User: How can a small protein grip a surface that mixes oily side chains with charged ones? My target is a bacterial DUF86 domain-containing protein, and my minibinder has 71 residues.

Target: MSKDNAYLADILNASKSIRRFVEGVTKEAFLANEEKYEAVNRKLELIGEASRHLSPEAQAKFPDIPWKLIGAMRNILIHDYEDVDLEIVWNTAQKDIPKLIVALEDYFTRLAGTSE

Starting binder: QLAEELADLGKGFLRFAEIYAEALAKRAEEGEEEEEDEDEDESVEEIYRDMEEFKERMRKRREELEEAEAQ

A model of the two together, with the target as the first chain:
């Protein structure tokens, strides 16, 4: 069994956690809530870490997902987090994360339909 | 529909990469080159190349969507 699907599931689950963390939250409330933005940052780190473990074959299945840039995101969150603008974190959670969920849920739906 | 939903995927991830590349370049200018761990062995040049490839991919995808709508 391929390890790639386990990593993709980890990415999807972390993305769904981020969606839950910011559901119904204004930008101003997010920026003022250290516990919330730290939780989102931790999930982004997990997404970047799992992305780095994906095989080239798995990455090629998602040409719209910039896996290498997501890996770079993990690096700055771990080693240079003081340089991270929280507005970028907020925008990523609002703009990229839902699209990542759509792409990954679509993949797993197709996989379930073909891998019986 | 799905193509339009995913057309802008990655703009936030690009911003993180830009910040990281800037931080690495600043350290090099200040003479602080650290070999911390293998997770950070990616060169500034490689990061910039990945960023440009992504920007070009997004541009091409948007052009394709615009052409499809014009047809």
């Amino acid at each position: 069994m391929s390890k790639d699907n386990a990593y993709l599931a980890d990415i999807l689950n972390a993305s769904k956690s981020i969606r839950r963390f910011v559901e119904g939250v204004t930008k101003e409330a997010f920026l003022a809530n250290e516990e919330k933005y730290e939780a989102v940052n931790r999930k982004l780190e997990l997404i970047g870490e799992a992305s780095r473990h994906l095989s080239p074959e798995a990455q090629a299945k998602f040409p719209d997902i910039p896996w290498k840039l997501i890996g770079a995101m993990r690096n700055i969150l771990i080693h240079d987090y003081e340089d991270v603008d929280l507005e970028i974190v907020w925008n990523t959670a609002q703009k990229d994360i839902p699209k990542l969920i759509v792409a990954l849920e679509d993949y797993f739906t197709r996989l379930a339909g073909t891998s019986e | 529909q799905l193509a339009e939903e995913l057309a802008d995927l990655g703009k936030g991830f690009l911003r993180f990469a830009e910040i990281y590349a800037e931080a690495l370049a600043k350290r090099a200018e200040e003479g602080e080159e650290e070999e911390e761990d293998e997770d950070e062995d990616e060169s500034v040049e490689e990061i910039y190349r990945d960023m440009e490839e992504f920007k070009e991919r997004m541009r091409k995808r948007r052009e394709e969507l615009e052409e499809a709508e014009a047809q």

Expert: It must repay the cost of stripping water from that surface. Every structure here is computed, and every binding outcome is inferred from those structures rather than measured. Swapped residues are the binder's; the partners they touch are the target's.

User: The binder's loop Gly10 makes a backbone hydrogen bond to target Asp96, Glu42 has no steady partner, and in helix 3 Asp50 touches Lys68 while Phe54 covers Pro66 and Leu69. Do G10F, E42M, D50Q and F54H tighten or loosen binding?

Expert: They tighten predicted binding, making this design the reference, the best so far, on which further swaps build. Phe10 contacts Asp64, Ile65, Pro66, Asp96, Lys99 and Leu100. Met42 reaches Lys68, Gln50 adds Leu69, and His54 keeps Pro66. Burying the new ring probably helps, though no swap is isolated.

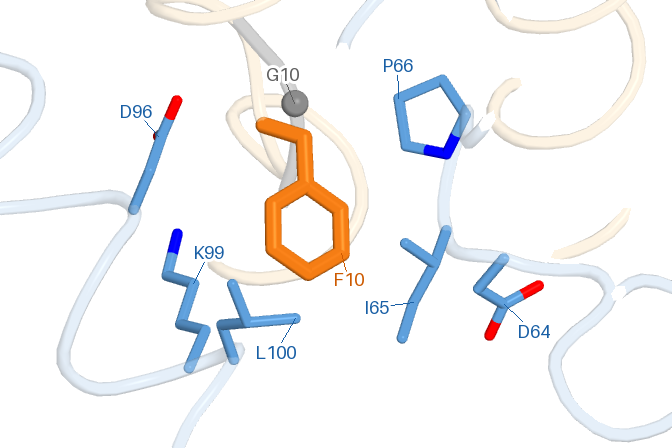
G10F beside target Ile65, Pro66 and Leu100, with the old side chain gray, the new orange and target residues blue. Only one of the repeated predictions is pictured each time, with dashes for its possible hydrogen bonds; only those that persist from model to model count as bonds in the text.

User: In helix 2, Phe13 lies against Ile70, Met73, Thr92, Asp96 and Leu100, and Arg15 against Ile88. How do F13H and R15V affect recognition?

Expert: Predicted recognition suffers greatly. No reliable pose emerges; polar histidine may suit that largely oily pocket poorly.

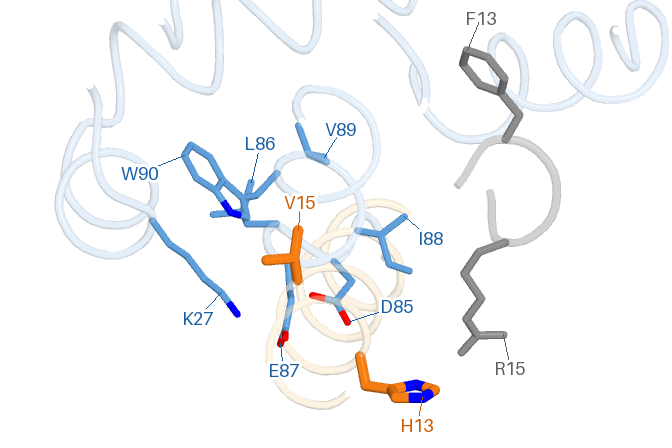
F13H and R15V overlaid on the earlier pose, with target Ile88 and Val89.

User: Does binding tighten with F13Q in that pocket, plus Q50L beside Lys68 and Leu69?

Expert: No, modelled binding is weaker. Leu50 keeps both partners, but Gln13 touches only Pro66 and Ile70, probably leaving the pocket underfilled.

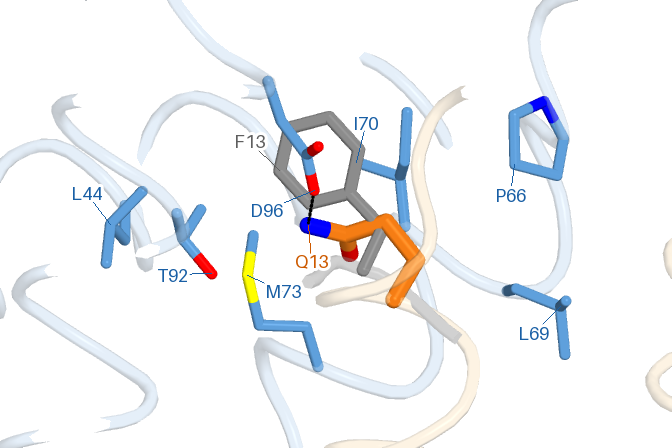
F13Q with target Pro66, Ile70 and Met73.

User: Tyr20 hydrogen-bonds to Asn75 and touches Ile76, Asp37 lacks steady partners, His54 meets Pro66, and Met58 meets Asp64. What do Y20E, D37L, H54W and M58A do to affinity?

Expert: They reduce predicted affinity. Trp54 retains Pro66, but Ala58 loses its contact and Glu20 sits near negative Asp80. Lost packing and repulsion could both contribute.

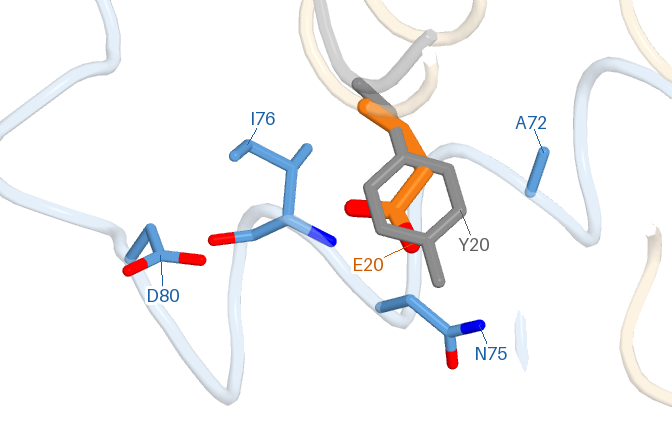
Y20E with target Asn75, Ile76 and Asp80.

User: Phe16 nestles among Leu44, Met73, Ile76, Ile88, Val89 and Thr92; Ile19 touches both isoleucines, and Gln50 touches Lys68 and Leu69. Are F16K, I19F and Q50V favourable?

Expert: No, they are predicted to be highly unfavourable. The binder cannot be placed confidently, plausibly because burying lysine's charge is costly.

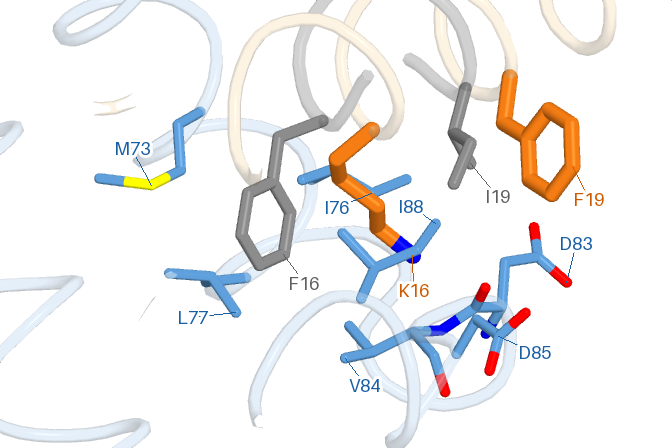
F16K and I19F overlaid on the earlier pose, with target Met73, Ile76 and Ile88.

User: Phe10 and Phe13 share Asp96 and Leu100, while Asp37 is free. Does binding survive F10N, F13H and D37Q intact?

Expert: No, computed binding weakens sharply, with no dependable pose. Replacing both rings with polar groups probably undermines the oily core.

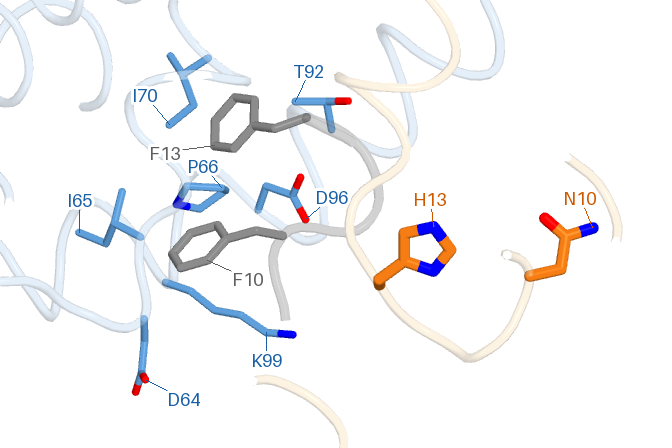
F10N and F13H overlaid on the earlier pose, with target Pro66, Ile70 and Asp96.

User: Phe16 fills the patch around Met73, Tyr20 bonds to Asn75, and His54 rests on Pro66. Is binding tighter or looser with F16L, Y20E and H54F?

Expert: Neither; it is predicted to roughly match the reference. Leu16 retains Met73 and Ile88, Glu20 hydrogen-bonds to Ile76's backbone despite nearby Asp80, and Phe54 adds Asp64. Gains may offset losses.

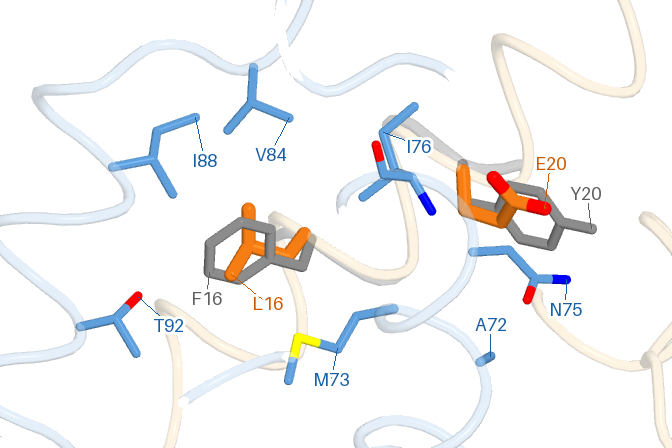
F16L and Y20E with target Met73, Asn75 and Ile88.

User: Asp8 grazes Asp96, and Leu9 touches Asp64 and Lys99. Do D8N and L9M, with F16L at the Met73 patch, tighten binding?

Expert: No, expected binding is essentially unchanged. Asn8 and Met9 keep the same partners, and Leu16 again holds Met73 and Ile88, suggesting that a smaller hydrophobic group suffices there.

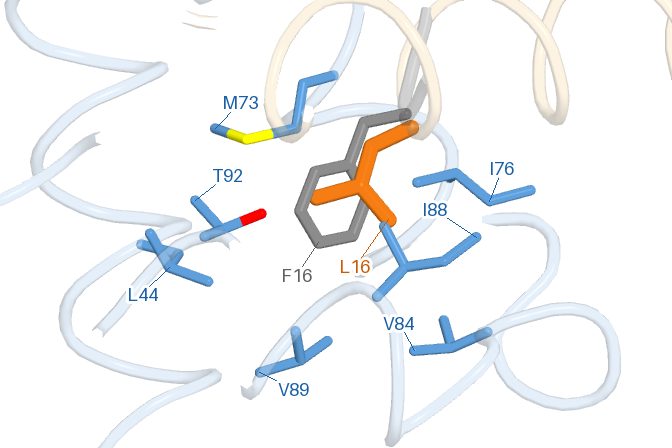
F16L with target Met73, Ile76 and Ile88.

User: Ala17 touches Leu69, Met42 touches Lys68, and Arg57 hydrogen-bonds to Pro63's backbone. How does recognition respond to A17Y, M42Q and R57V?

Expert: It suffers badly in the prediction. No trustworthy pose remains; tyrosine may be too bulky for alanine's space, and valine cannot supply arginine's hydrogen bond.

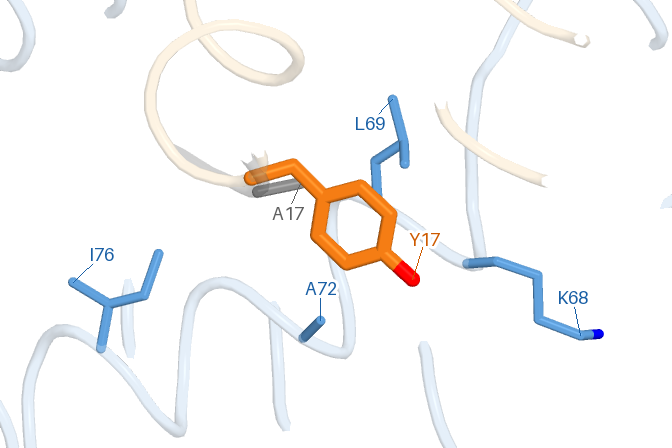
A17Y with target Leu69 and Ala72.

User: Asp8 skims Asp96, Gln50 meets Lys68 and Leu69, and His54 meets Pro66. What happens to affinity with D8Y, Q50G and H54F?

Expert: Computed affinity falls. Tyr8 finds no steady partner, Phe54 adds Asp64, and Gly50 only brushes Leu69. Since H54F appears in a neutral design, losing side chain 50 is a likelier cause.

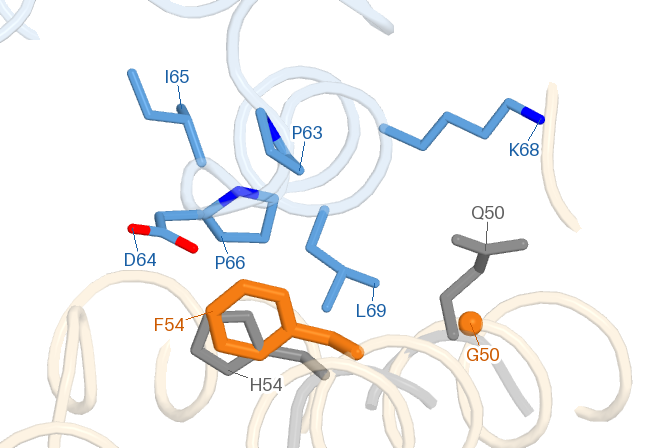
H54F and Q50G with target Asp64, Pro66 and Leu69.

User: Glu5 grazes Lys99, Leu14 covers Pro66 and Leu69, and Arg27 forms a salt bridge with Asp80. Are E5D, L14N and R27N favourable?

Expert: No, strongly unfavourable for predicted binding. Asp5 still grazes Lys99, but Asn14 scarcely reaches Leu69 and Asn27 loses the bridge. Either loss could matter.

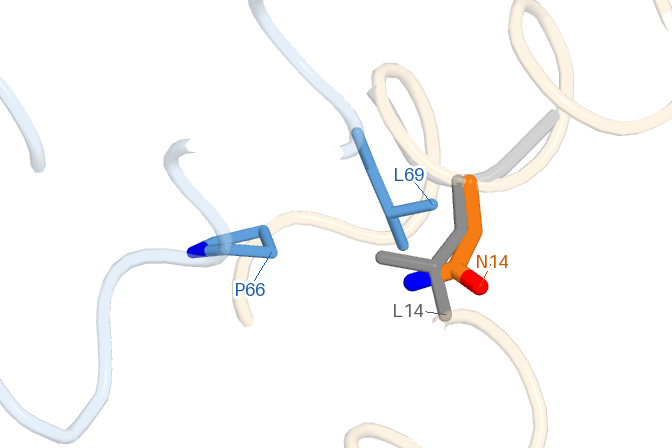
L14N with target Pro66 and Leu69.

User: Phe16 and Ile19 share Ile76 and Ile88, Ala23 just reaches Asp80 and Asp83, and His54 touches Pro66. Does binding survive F16L, I19Q, A23K and H54F?

Expert: Yes, modelled binding is about intact. Gln19 keeps both isoleucines, Phe54 adds Asp64, and Lys23 forms a salt bridge with Asp83. These gains may balance Leu16's smaller footprint and binder Tyr20's lost hydrogen bond.

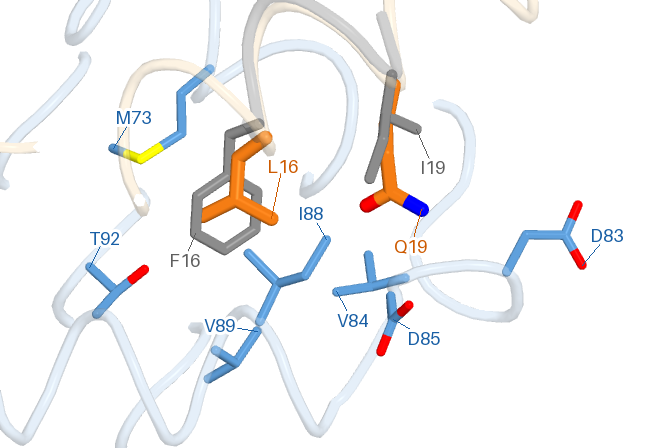
F16L and I19Q with target Met73, Asp83 and Ile88.

User: Phe10 sits by Ile65 and Leu100, Gly12 makes a backbone hydrogen bond to Asp96, and Ala17 meets Leu69. Do F10D, G12K and A17I tighten or loosen binding?

Expert: They loosen predicted binding greatly, leaving no credible pose. Aspartate would probably be repelled by target Asp64 and Asp96, and the larger residues may crowd the interface.

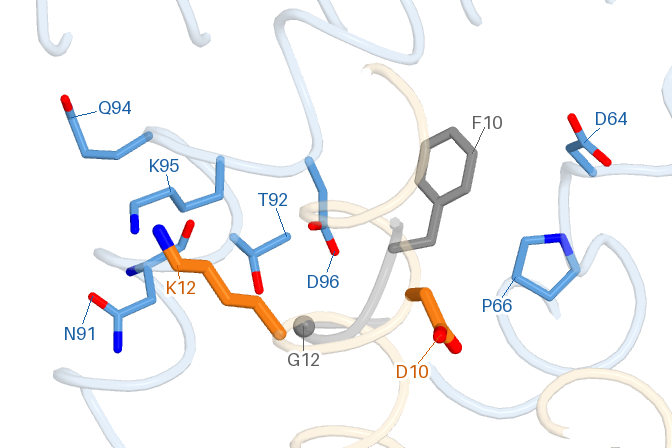
F10D and G12K overlaid on the earlier pose, with target Asp64 and Asp96.

User: Neither Gln1 nor Glu35 steadily touches the target. How do Q1S and E35P affect recognition?

Expert: Predicted recognition improves, and this design becomes the reference. Neither new residue gains a steady partner, so contacts do not explain it. Proline might stiffen its loop.

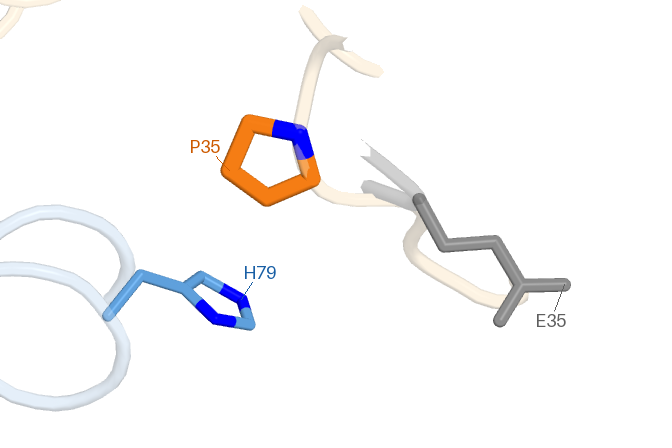
E35P near target His79, with the old binder overlaid on the new pose.

User: Phe13 still occupies the Ile70 pocket, and Arg15 leans on Ile88. Do F13N and R15V give tighter binding than this reference?

Expert: No, expected binding is far weaker, without a convincing pose. Asparagine is probably too small and polar, though R15V may contribute.

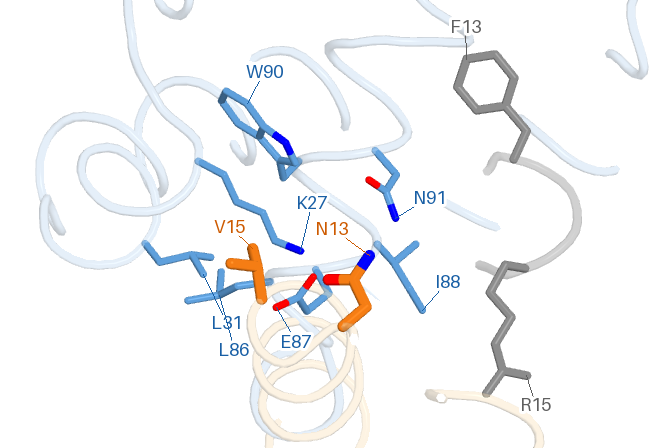
F13N and R15V overlaid on the earlier pose, with target Ile88 and Trp90.

User: Phe10 and Leu14 share Pro66, Lys11 brushes Asp96, and Asp39 has no steady partner. What do F10V, K11Y, L14V and D39T do to affinity?

Expert: They cut predicted affinity sharply. Tyr11 and Thr39 merely graze Asp96 and Arg52, respectively. Neither valine holds a contact, suggesting that reach matters alongside oiliness.

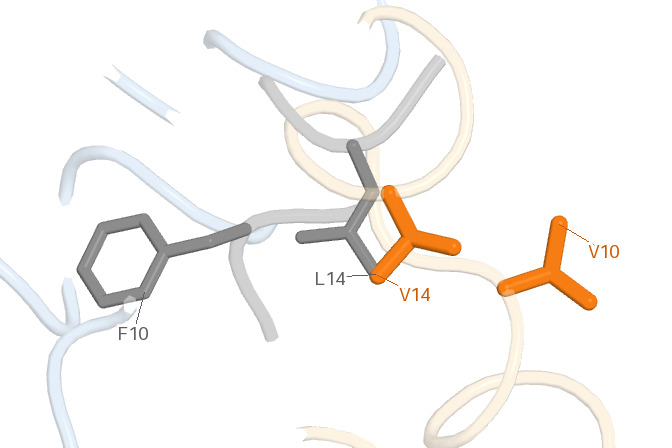
F10V and L14V, with the old binder overlaid on the new pose and no target residue close enough to draw.

User: Glu36 is free, while Gln50 lies along Lys68 and Leu69. Are E36S and Q50Y favourable?

Expert: No, unfavourable as modelled. Ser36 stays free and Tyr50 adds Pro66, so the contacts leave the decline unexplained.

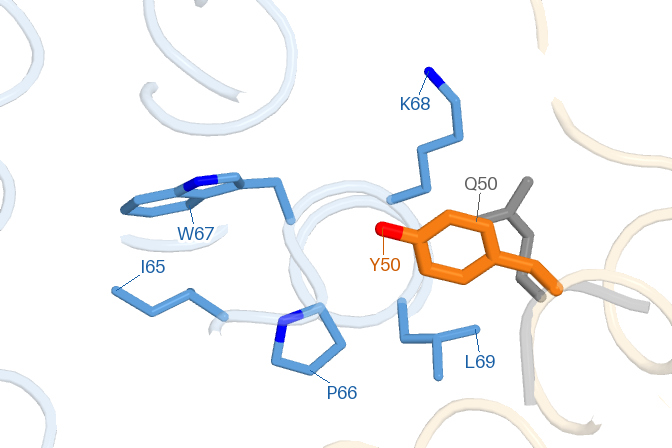
Q50Y with target Pro66, Lys68 and Leu69.

User: Arg15 touches Ile88, Phe16 fills the Met73 patch, and Ala23 skims Asp80 and Asp83. Does binding survive R15Q, F16L and A23K?

Expert: Yes, and predicted binding improves, making this the reference. Gln15 keeps Ile88, Leu16 holds Met73 and Ile88, and Lys23 forms salt bridges with both aspartates. That pairing plausibly helps, but A23K also appears in a neutral design, bridging only Asp83, so it cannot take sole credit.

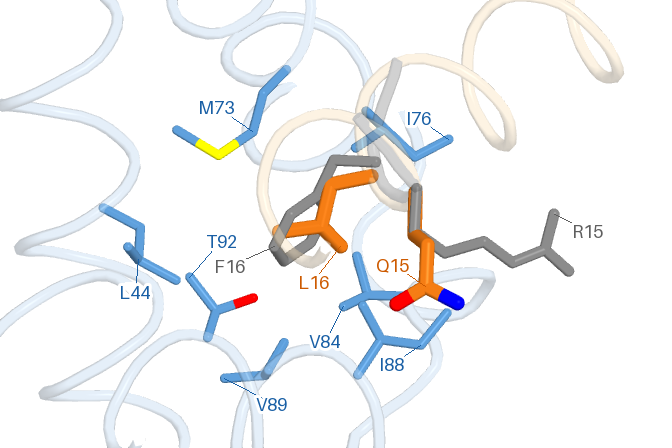
F16L and R15Q with target Met73 and Ile88.

User: Leu9 rests against Asp64 and Lys99, and His54 against Pro66. Is binding tighter or looser with L9Q and H54L?

Expert: Much looser, by prediction. Leu54 keeps Pro66, but Gln9 hardly reaches its partners, and binder Tyr20 and Asp37 lose hydrogen bonds. Since methionine seems tolerated, position 9 may need a hydrophobic side chain.

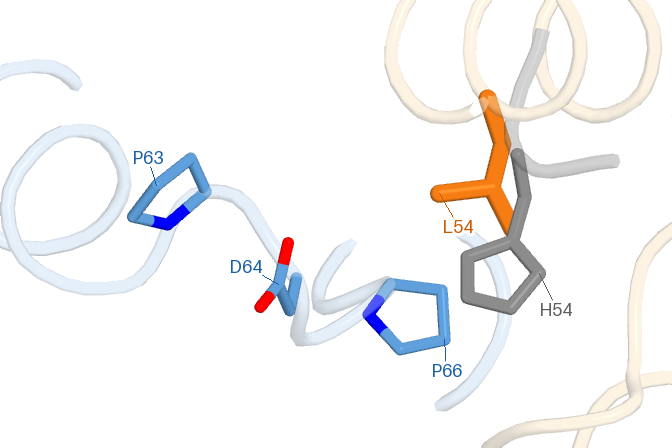
H54L with target Pro63, Asp64 and Pro66.

User: Which design is best overall?

Expert: The one carrying Q1S, G10F, R15Q, F16L, A23K, E35P, E42M, D50Q and F54H. It is predicted to bind far better than the start, with a confidently modelled interface.

Its sequence: SLAEELADLFKGFLQLAEIYAEKLAKRAEEGEEEPEDEDEDMSVEEIYRQMEEHKERMRKRREELEEAEAQ

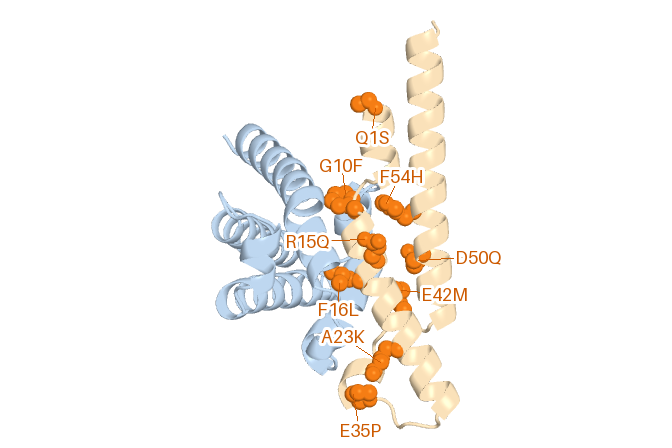
The final complex, with the target pale blue, the binder pale orange and side chains that differ from the start as orange spheres.

User: What does this target want from a binder?

Expert: The predictions favour a hydrophobic core with polar edges, though grouped swaps leave individual roles inferred. Binder Phe10 and Phe13 cover the target around Pro66, Ile70 and Leu100, supported by long oily side chains at 9 and 14 and leucine or phenylalanine at 16. Small residues appear to suit 12 and 17. At the edges, binder Lys23 and Arg27 complement the target's Asp80 and Asp83 patch, Tyr20 bonds to Asn75, and Gln50 lies along Lys68 and Leu69.

The predictions argue against polar replacements at binder positions 9, 10, 13 and 14, short valines at 10 and 14, charge at 16, and bulk at 12 or 17.